User: What is the target?

Model: It is a DUF1987 domain-containing protein from Bacteroidota, possibly one domain of a longer chain. The site is mostly helical, with exposed aromatic side chains among charged ones.

User: Here is the target sequence: MDNLIISGSNQTPTIKLQRGLIEISGRSIPEDPVAFYRPVMEWLNTYVENLPEFTQINLQFEYINTSSSKALHNILKTLNDKCDESHKMEINWFYEEGDDDMFELGQFFEPYLRIPMKYIQTAE

And here is the starting minibinder: MSKKEEIKELEELADRIFDLYLELREGRRELKSLKGRDKEQEKKDNELFDFMRNFLQRLMKGVSSKLQRKKKENKIEKKLKNKDKKNEKEEKK

This is the structural model for those sequences.
């Protein structure tokens, strides 16, 4: 399957999807979040049907609104449903020093995911 | 109710708790954007947010603990059913 690369803007994150590496970073406040994330979900639905032995997930949001957080929830749930001992995954959750709101969002995802999450503090 | 149905209901409950947390985050942002609020009102807003967030976090941890337990029990039960089917084939031989 081909890589999916979406260049970010002031309102939309940079998305880099490839076999074994899923990266989303930047600001997520798209005008139409369903339309923006649809190709991501379509790529993921194909990807989970033939997972590699390891997938690294790197999430680094400068800001994420409510609708994007729901889209991220669906993204993570899709991956979580398919990971197992033969197809392991790991999440790096990046948050800036002092950004309690972003750190707490990661904490809300963690309890129901089987995918382990590492919290990585970055400079302001 | 089957274990599969219980797992689905717990997953839906976790989704609803997450949605409530997202609404709380949005409300906090809206209050912070209001100009003219004094420091005492801001402190009370933060205390309410912290109380509600802590409550939702406790609920999510409880639901997630039950969900993990139910999924583990379902996996064990499935393994036992497969073992029983294998034993039944061997007994007929």

How do they meet?

Model: The binder's first helix lies across target His73, Leu105, Phe108 and Phe109, with salt bridges to Lys77 and Asp101. Its second helix covers target Glu104, Phe108, Pro111 and Tyr112. All structures and binding effects here are computational predictions, not measurements.

User: What does the first round, R28D+M60E, do?

Model: It is predicted to weaken binding. Binder Arg28, on the first helix, only grazes target Glu104, and aspartate makes no lasting contact. On the second helix, Glu60 keeps methionine's contact with target Phe108 and adds Pro111 and Tyr112, but binder Leu56 loses Phe108. A carboxylate probably suits this nonpolar patch poorly.

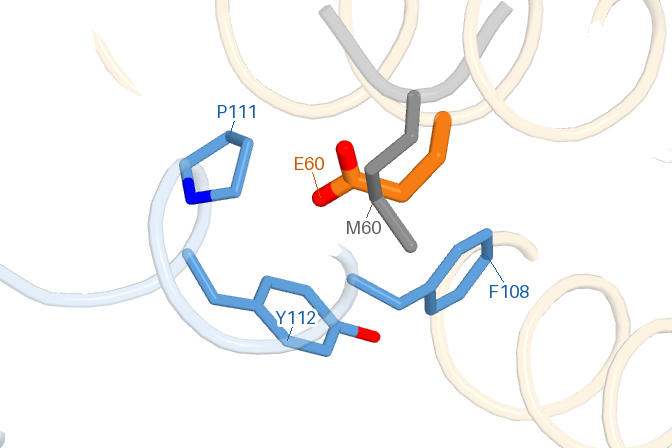
M60E beside target Phe108, Pro111 and Tyr112, with the old side chain gray, the new one orange and target residues blue. Throughout, dashed lines are the polar contacts of just the one model drawn; the text counts only contacts that most of the models share.

User: And Y21W+Q57Y, one on each helix?

Model: Predicted binding is about the same, so the start remains the working design. Binder Trp21 keeps tyrosine's contact with target Phe108 but trades Leu105 for Glu104. Binder Tyr57 rests on Phe108, as glutamine does, and adds Pro111. The larger rings appear to fit without net benefit.

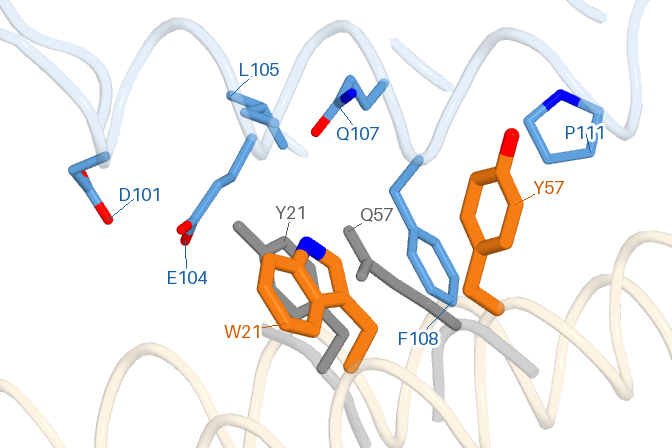
Y21W+Q57Y with target Glu104, Leu105, Phe108 and Pro111.

User: What about D15N+D19N+R25A+L56T?

Model: This is predicted to bind far worse. No reliable placement emerges, so the new contacts are unknown. The substitutions remove the charges that pair binder Asp15 with target Lys77 and binder Arg25 with target Asp101, and shorten the side chains meeting target Leu105 and Phe108. Binder Asp19 only brushes target Lys70 beforehand.

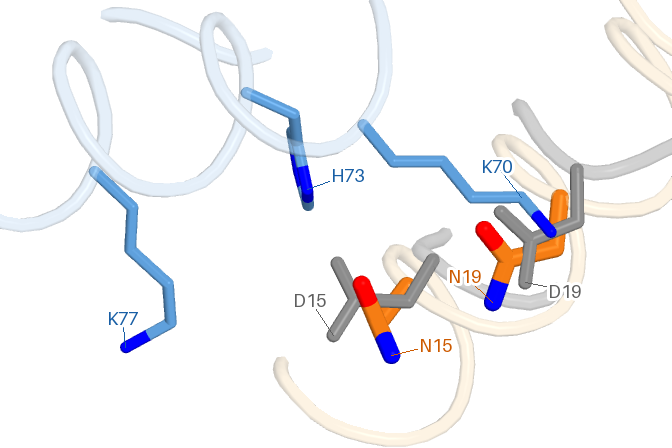
D15N+D19N near target Lys70, His73 and Lys77.

User: How does I17F+F18L+D19E+Y21E fare, all on the first helix?

Model: It is expected to hurt greatly. Binder Leu18 and Glu21 both lose the contact their aromatic predecessors make with target Leu105, though Leu18 gains Tyr112. Binder Phe17 finds no stable partner, Glu19 leans on target Lys70, and binder Leu56 and Gln57 leave Phe108. Poorer coverage of the hydrophobic center is a plausible cause.

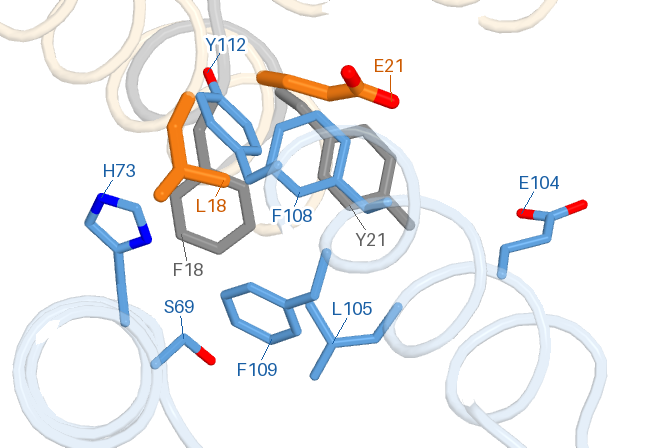
F18L+Y21E among target His73, Leu105, Phe108, Phe109 and Tyr112.

User: What happens with D15E+D19G+R25E+Q57L?

Model: Binding is predicted to weaken sharply. Binder Glu15 keeps the bridge to target Lys77, and Leu57 touches target Gln107 and Phe108. However, binder Glu25 loses arginine's hold on target Asp101 and Leu105, and binder Arg29 also releases Asp101. Charge reversal near that acid may be costly, and glycine at binder position 19 may loosen the helix.

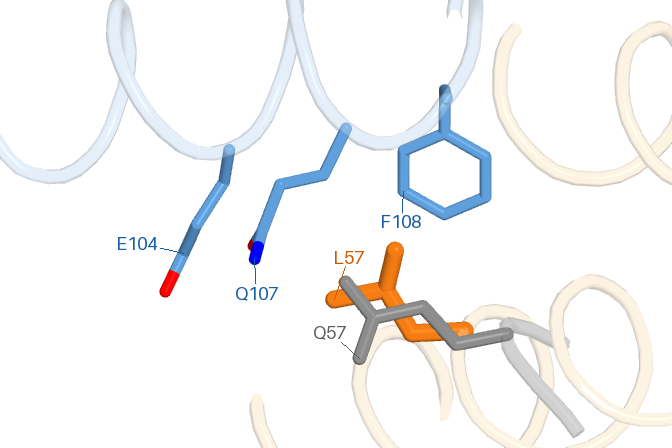
Q57L beside target Glu104, Gln107 and Phe108.

User: And R53H+S64A, on the second helix?

Model: Little change in binding is expected. Binder His53 still touches target Glu104 but lacks arginine's salt bridge, while Ala64 keeps target Pro111 and loses Tyr112. Binder Arg25 gains a hydrogen bond to the backbone of target Ile64, perhaps compensating. Neither substitution is kept.

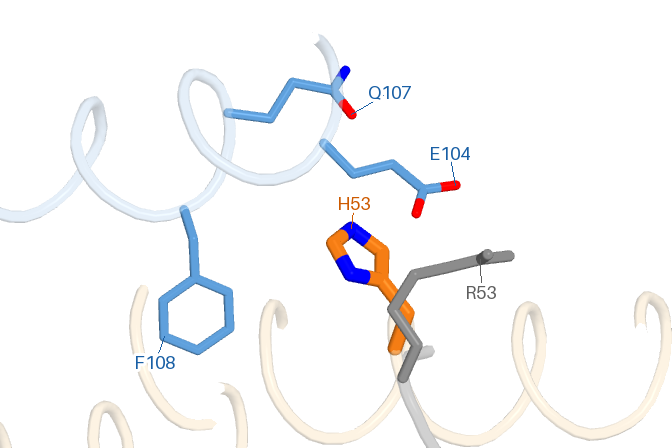
R53H near target Glu104, Gln107 and Phe108.

User: What does R53K+M60Y do?

Model: It is predicted to strengthen binding and becomes the working design. Where methionine meets only target Phe108, binder Tyr60 also contacts Tyr112 and hydrogen-bonds to His73. Binder Lys53 touches target Glu104 without the salt bridge, and Arg28 replaces Arg25 in bridging to target Asp101. The ring's wider coverage may explain the gain, though neither substitution appears alone.

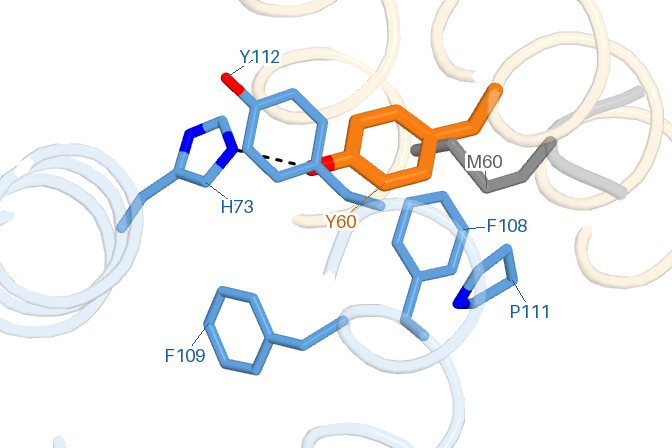
M60Y among target His73, Phe108, Pro111 and Tyr112.

User: How about I17T+L56K?

Model: This is predicted to bind much worse. Binder position 17 skims target Phe108 before and after, whereas Lys56 largely gives up leucine's packing on that ring. Binder Tyr21 and Arg25 also lose hydrogen bonds to the target backbone. Polar replacements may disrupt a greasy surface that seats both helices around Phe108.

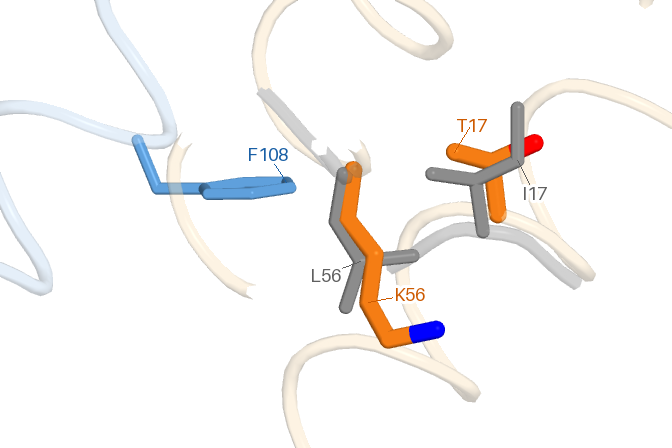
L56K+I17T beside target Phe108.

User: And K32R+Q57Y?

Model: The pair is expected to help, and both carry forward. Binder Tyr57 exchanges glutamine's hydrogen bond to the target Gln107 backbone for packing on Pro111, while keeping Phe108. Binder Tyr60 now reaches Pro111 too. On the first helix, Arg32 is as marginal to target Asp101 as lysine. Q57Y brings no net gain alongside Y21W, so its value may depend on its neighbors.

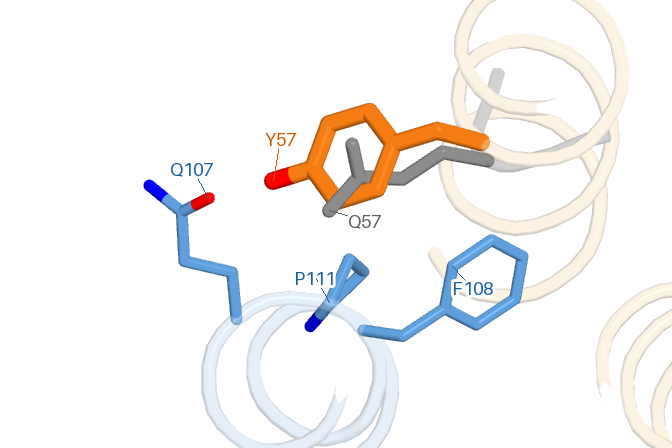
Q57Y with target Gln107, Phe108 and Pro111.

User: What comes of Y21K+L56M?

Model: It is predicted to weaken binding. Binder Lys21 stays on target Phe108 but loses tyrosine's packing and backbone hydrogen bond at Leu105, bonding to the Phe108 backbone instead. Binder Met56 slips off Phe108, and Arg28 loses its bridges to target Asp101 and Glu104. These flexible side chains may fill the space less well than a ring and a branched leucine.

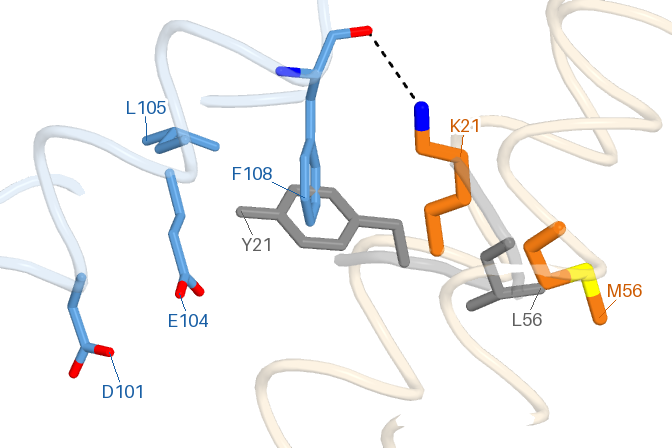
Y21K+L56M near target Asp101, Glu104, Leu105 and Phe108.

User: What about D19P+R29D+D50P+Y60E?

Model: It is expected to hurt badly. Binder Asp29 loses arginine's hydrogen bond to target Tyr63 and puts negative charge near Asp101. Binder Glu60 gives up tyrosine's contacts with target His73 and Pro111. Although Pro50 removes a like-charge pairing with target Glu104, neither proline makes lasting contact, and each probably distorts its helix.

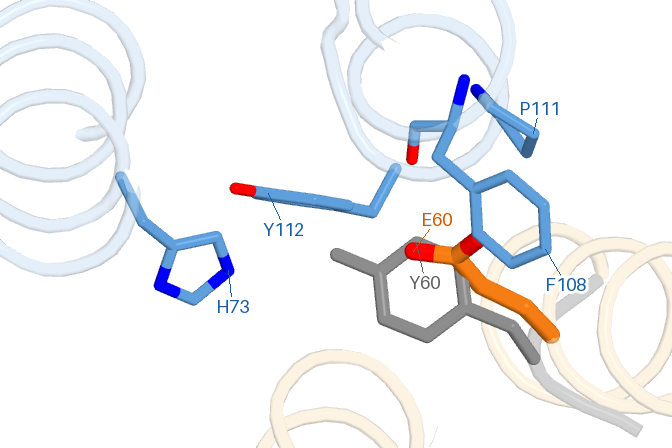
Y60E among target His73, Phe108, Pro111 and Tyr112.

User: And F18S+Y21M+R25K+Y57H?

Model: This is predicted to bind far worse, with no trustworthy arrangement of the complex. In the working design, binder Phe18, Tyr21 and Tyr57 all contact target Phe108, while Arg25 lies on Leu105. Losing so much aromatic surface is a likely cause, but individual effects cannot be separated.

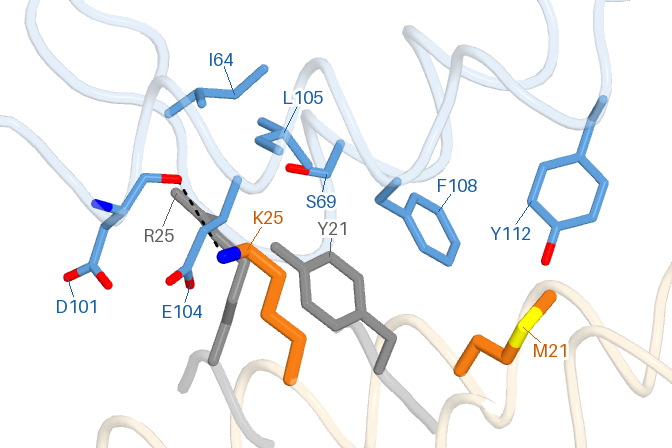
R25K+Y21M near target Asp101, Glu104, Leu105 and Phe108.

User: How does D15I+Y60L+Q68H+K75R fare?

Model: It is predicted to bind better, giving a new working design. Binder Ile15 replaces the salt bridge to target Lys77 with packing on Lys77 and His73. Binder Leu60 keeps target Phe108 and Pro111 but drops His73 and Tyr112. Further along that helix, His68 turns glutamine's glancing contact into packing on target Tyr112 and a hydrogen bond to the Pro111 backbone. These gains may outweigh placing the previously uninvolved binder position 75, now arginine, near positive target Arg114.

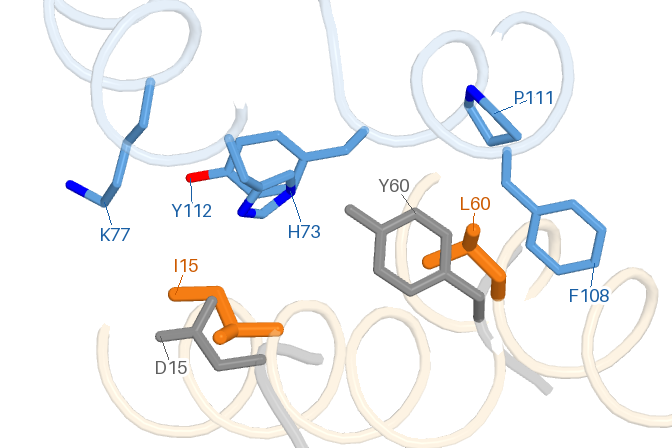
Y60L+D15I with target His73, Lys77, Phe108, Pro111 and Tyr112.

User: What does E11S+R32K do, on the first helix?

Model: It is expected to make little difference. Binder Ser11 removes glutamate's negative charge near target Asp81 and hydrogen-bonds to Tyr112. Binder Lys32 loses the bridge that Arg32 now makes to target Asp101, but Arg25 takes it over. The exchanges may cancel, and the working design stays.

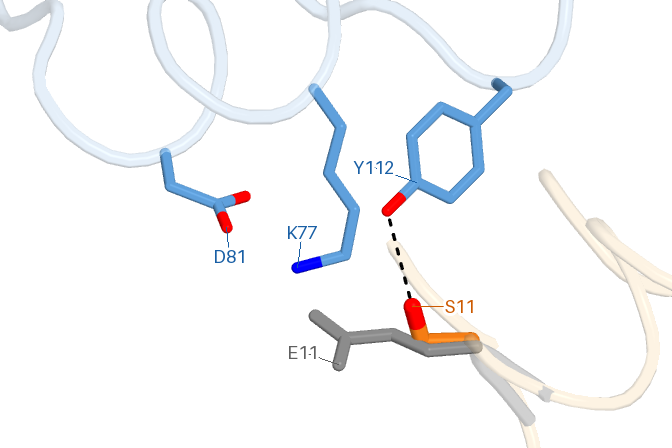
E11S near target Lys77, Asp81 and Tyr112.

User: And E11D+S64T?

Model: Predicted binding is essentially unchanged, so neither is kept. Binder Asp11 trades glutamate's proximity to target Asp81 for a salt bridge to Lys77 and a hydrogen bond to Tyr112. Binder Thr64 keeps serine's hydrogen bond to the target Pro111 backbone and adds Tyr112. The contacts do not explain the lack of gain.

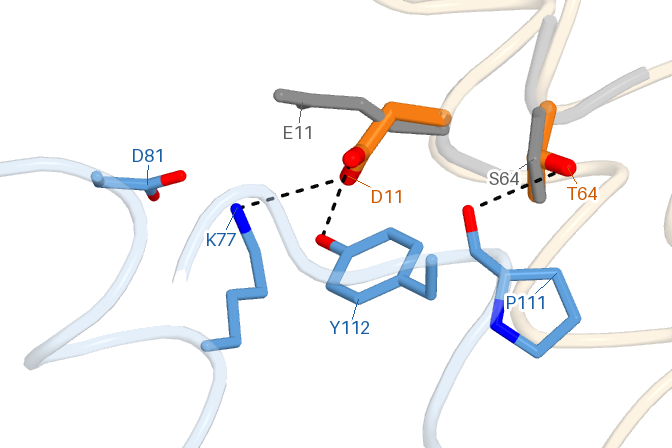
S64T+E11D with target Lys77, Asp81, Pro111 and Tyr112.

User: What about S64T+N82K?

Model: It is predicted to bind about as well as the working design. Binder Thr64 again adds target Tyr112, but binder Ala14 loses that ring and Ile15 leaves target His73, possibly offsetting the addition. Binder position 82 has no steady target partner as asparagine or lysine.

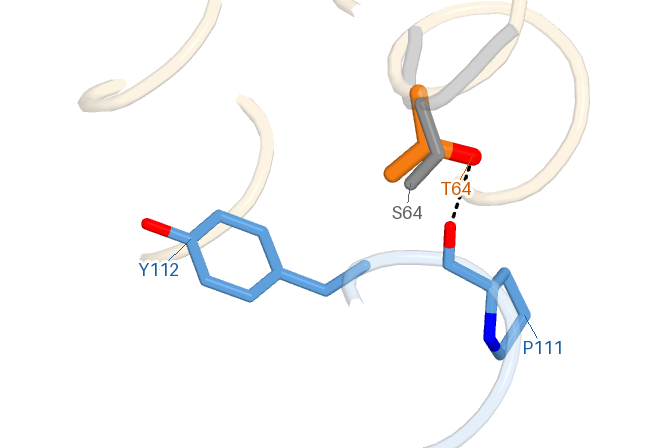
S64T beside target Pro111 and Tyr112.

User: Which design is best overall?

Model: The one from round 13, predicted to bind far better than the start. It carries D15I+K32R+R53K+Q57Y+M60L+Q68H+K75R.

Its sequence is: MSKKEEIKELEELAIRIFDLYLELREGRRELRSLKGRDKEQEKKDNELFDFMKNFLYRLLKGVSSKLHRKKKENRIEKKLKNKDKKNEKEEKK

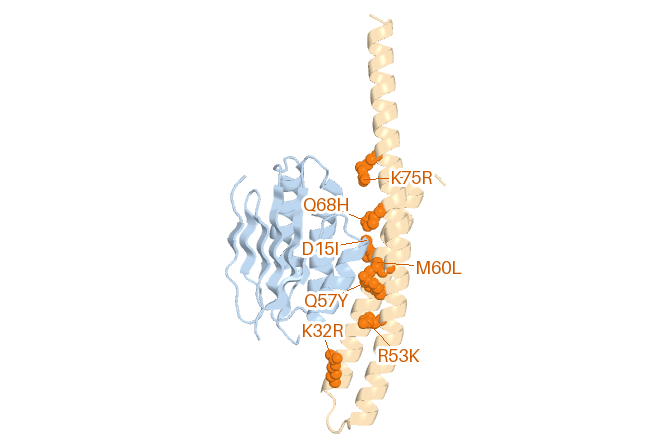
The final complex, with the target pale blue, the binder pale orange and side chains that differ from the start as orange spheres.

User: So what does this target want from a binder?

Model: The predictions favor surrounding target Phe108 and its neighbors Leu105, Phe109 and Pro111 with nonpolar surface. On the binder, that means aromatics at 18 and 21, tyrosine at 57, and leucine or tyrosine at 60. Leucine at 56 also seems worth keeping, since every round replacing it fares worse.

Around that center, they favor a design with binder Ile15 against target His73 and Lys77, Leu22 against Thr66, Ser69 and Lys70, and His68 against Pro111 and Tyr112. Basic binder side chains at 25, 29, 32 and 53 suit the side bearing target Asp101 and Glu104. Binder positions 11 and 64 tolerate the small alternatives tried.

The predictions argue against acids at binder positions 21, 25, 29 and 60, lysine at 56, and proline or glycine within the helices. Because substitutions always come in groups, these preferences are inferences, and extra contacts alone do not guarantee stronger predicted binding.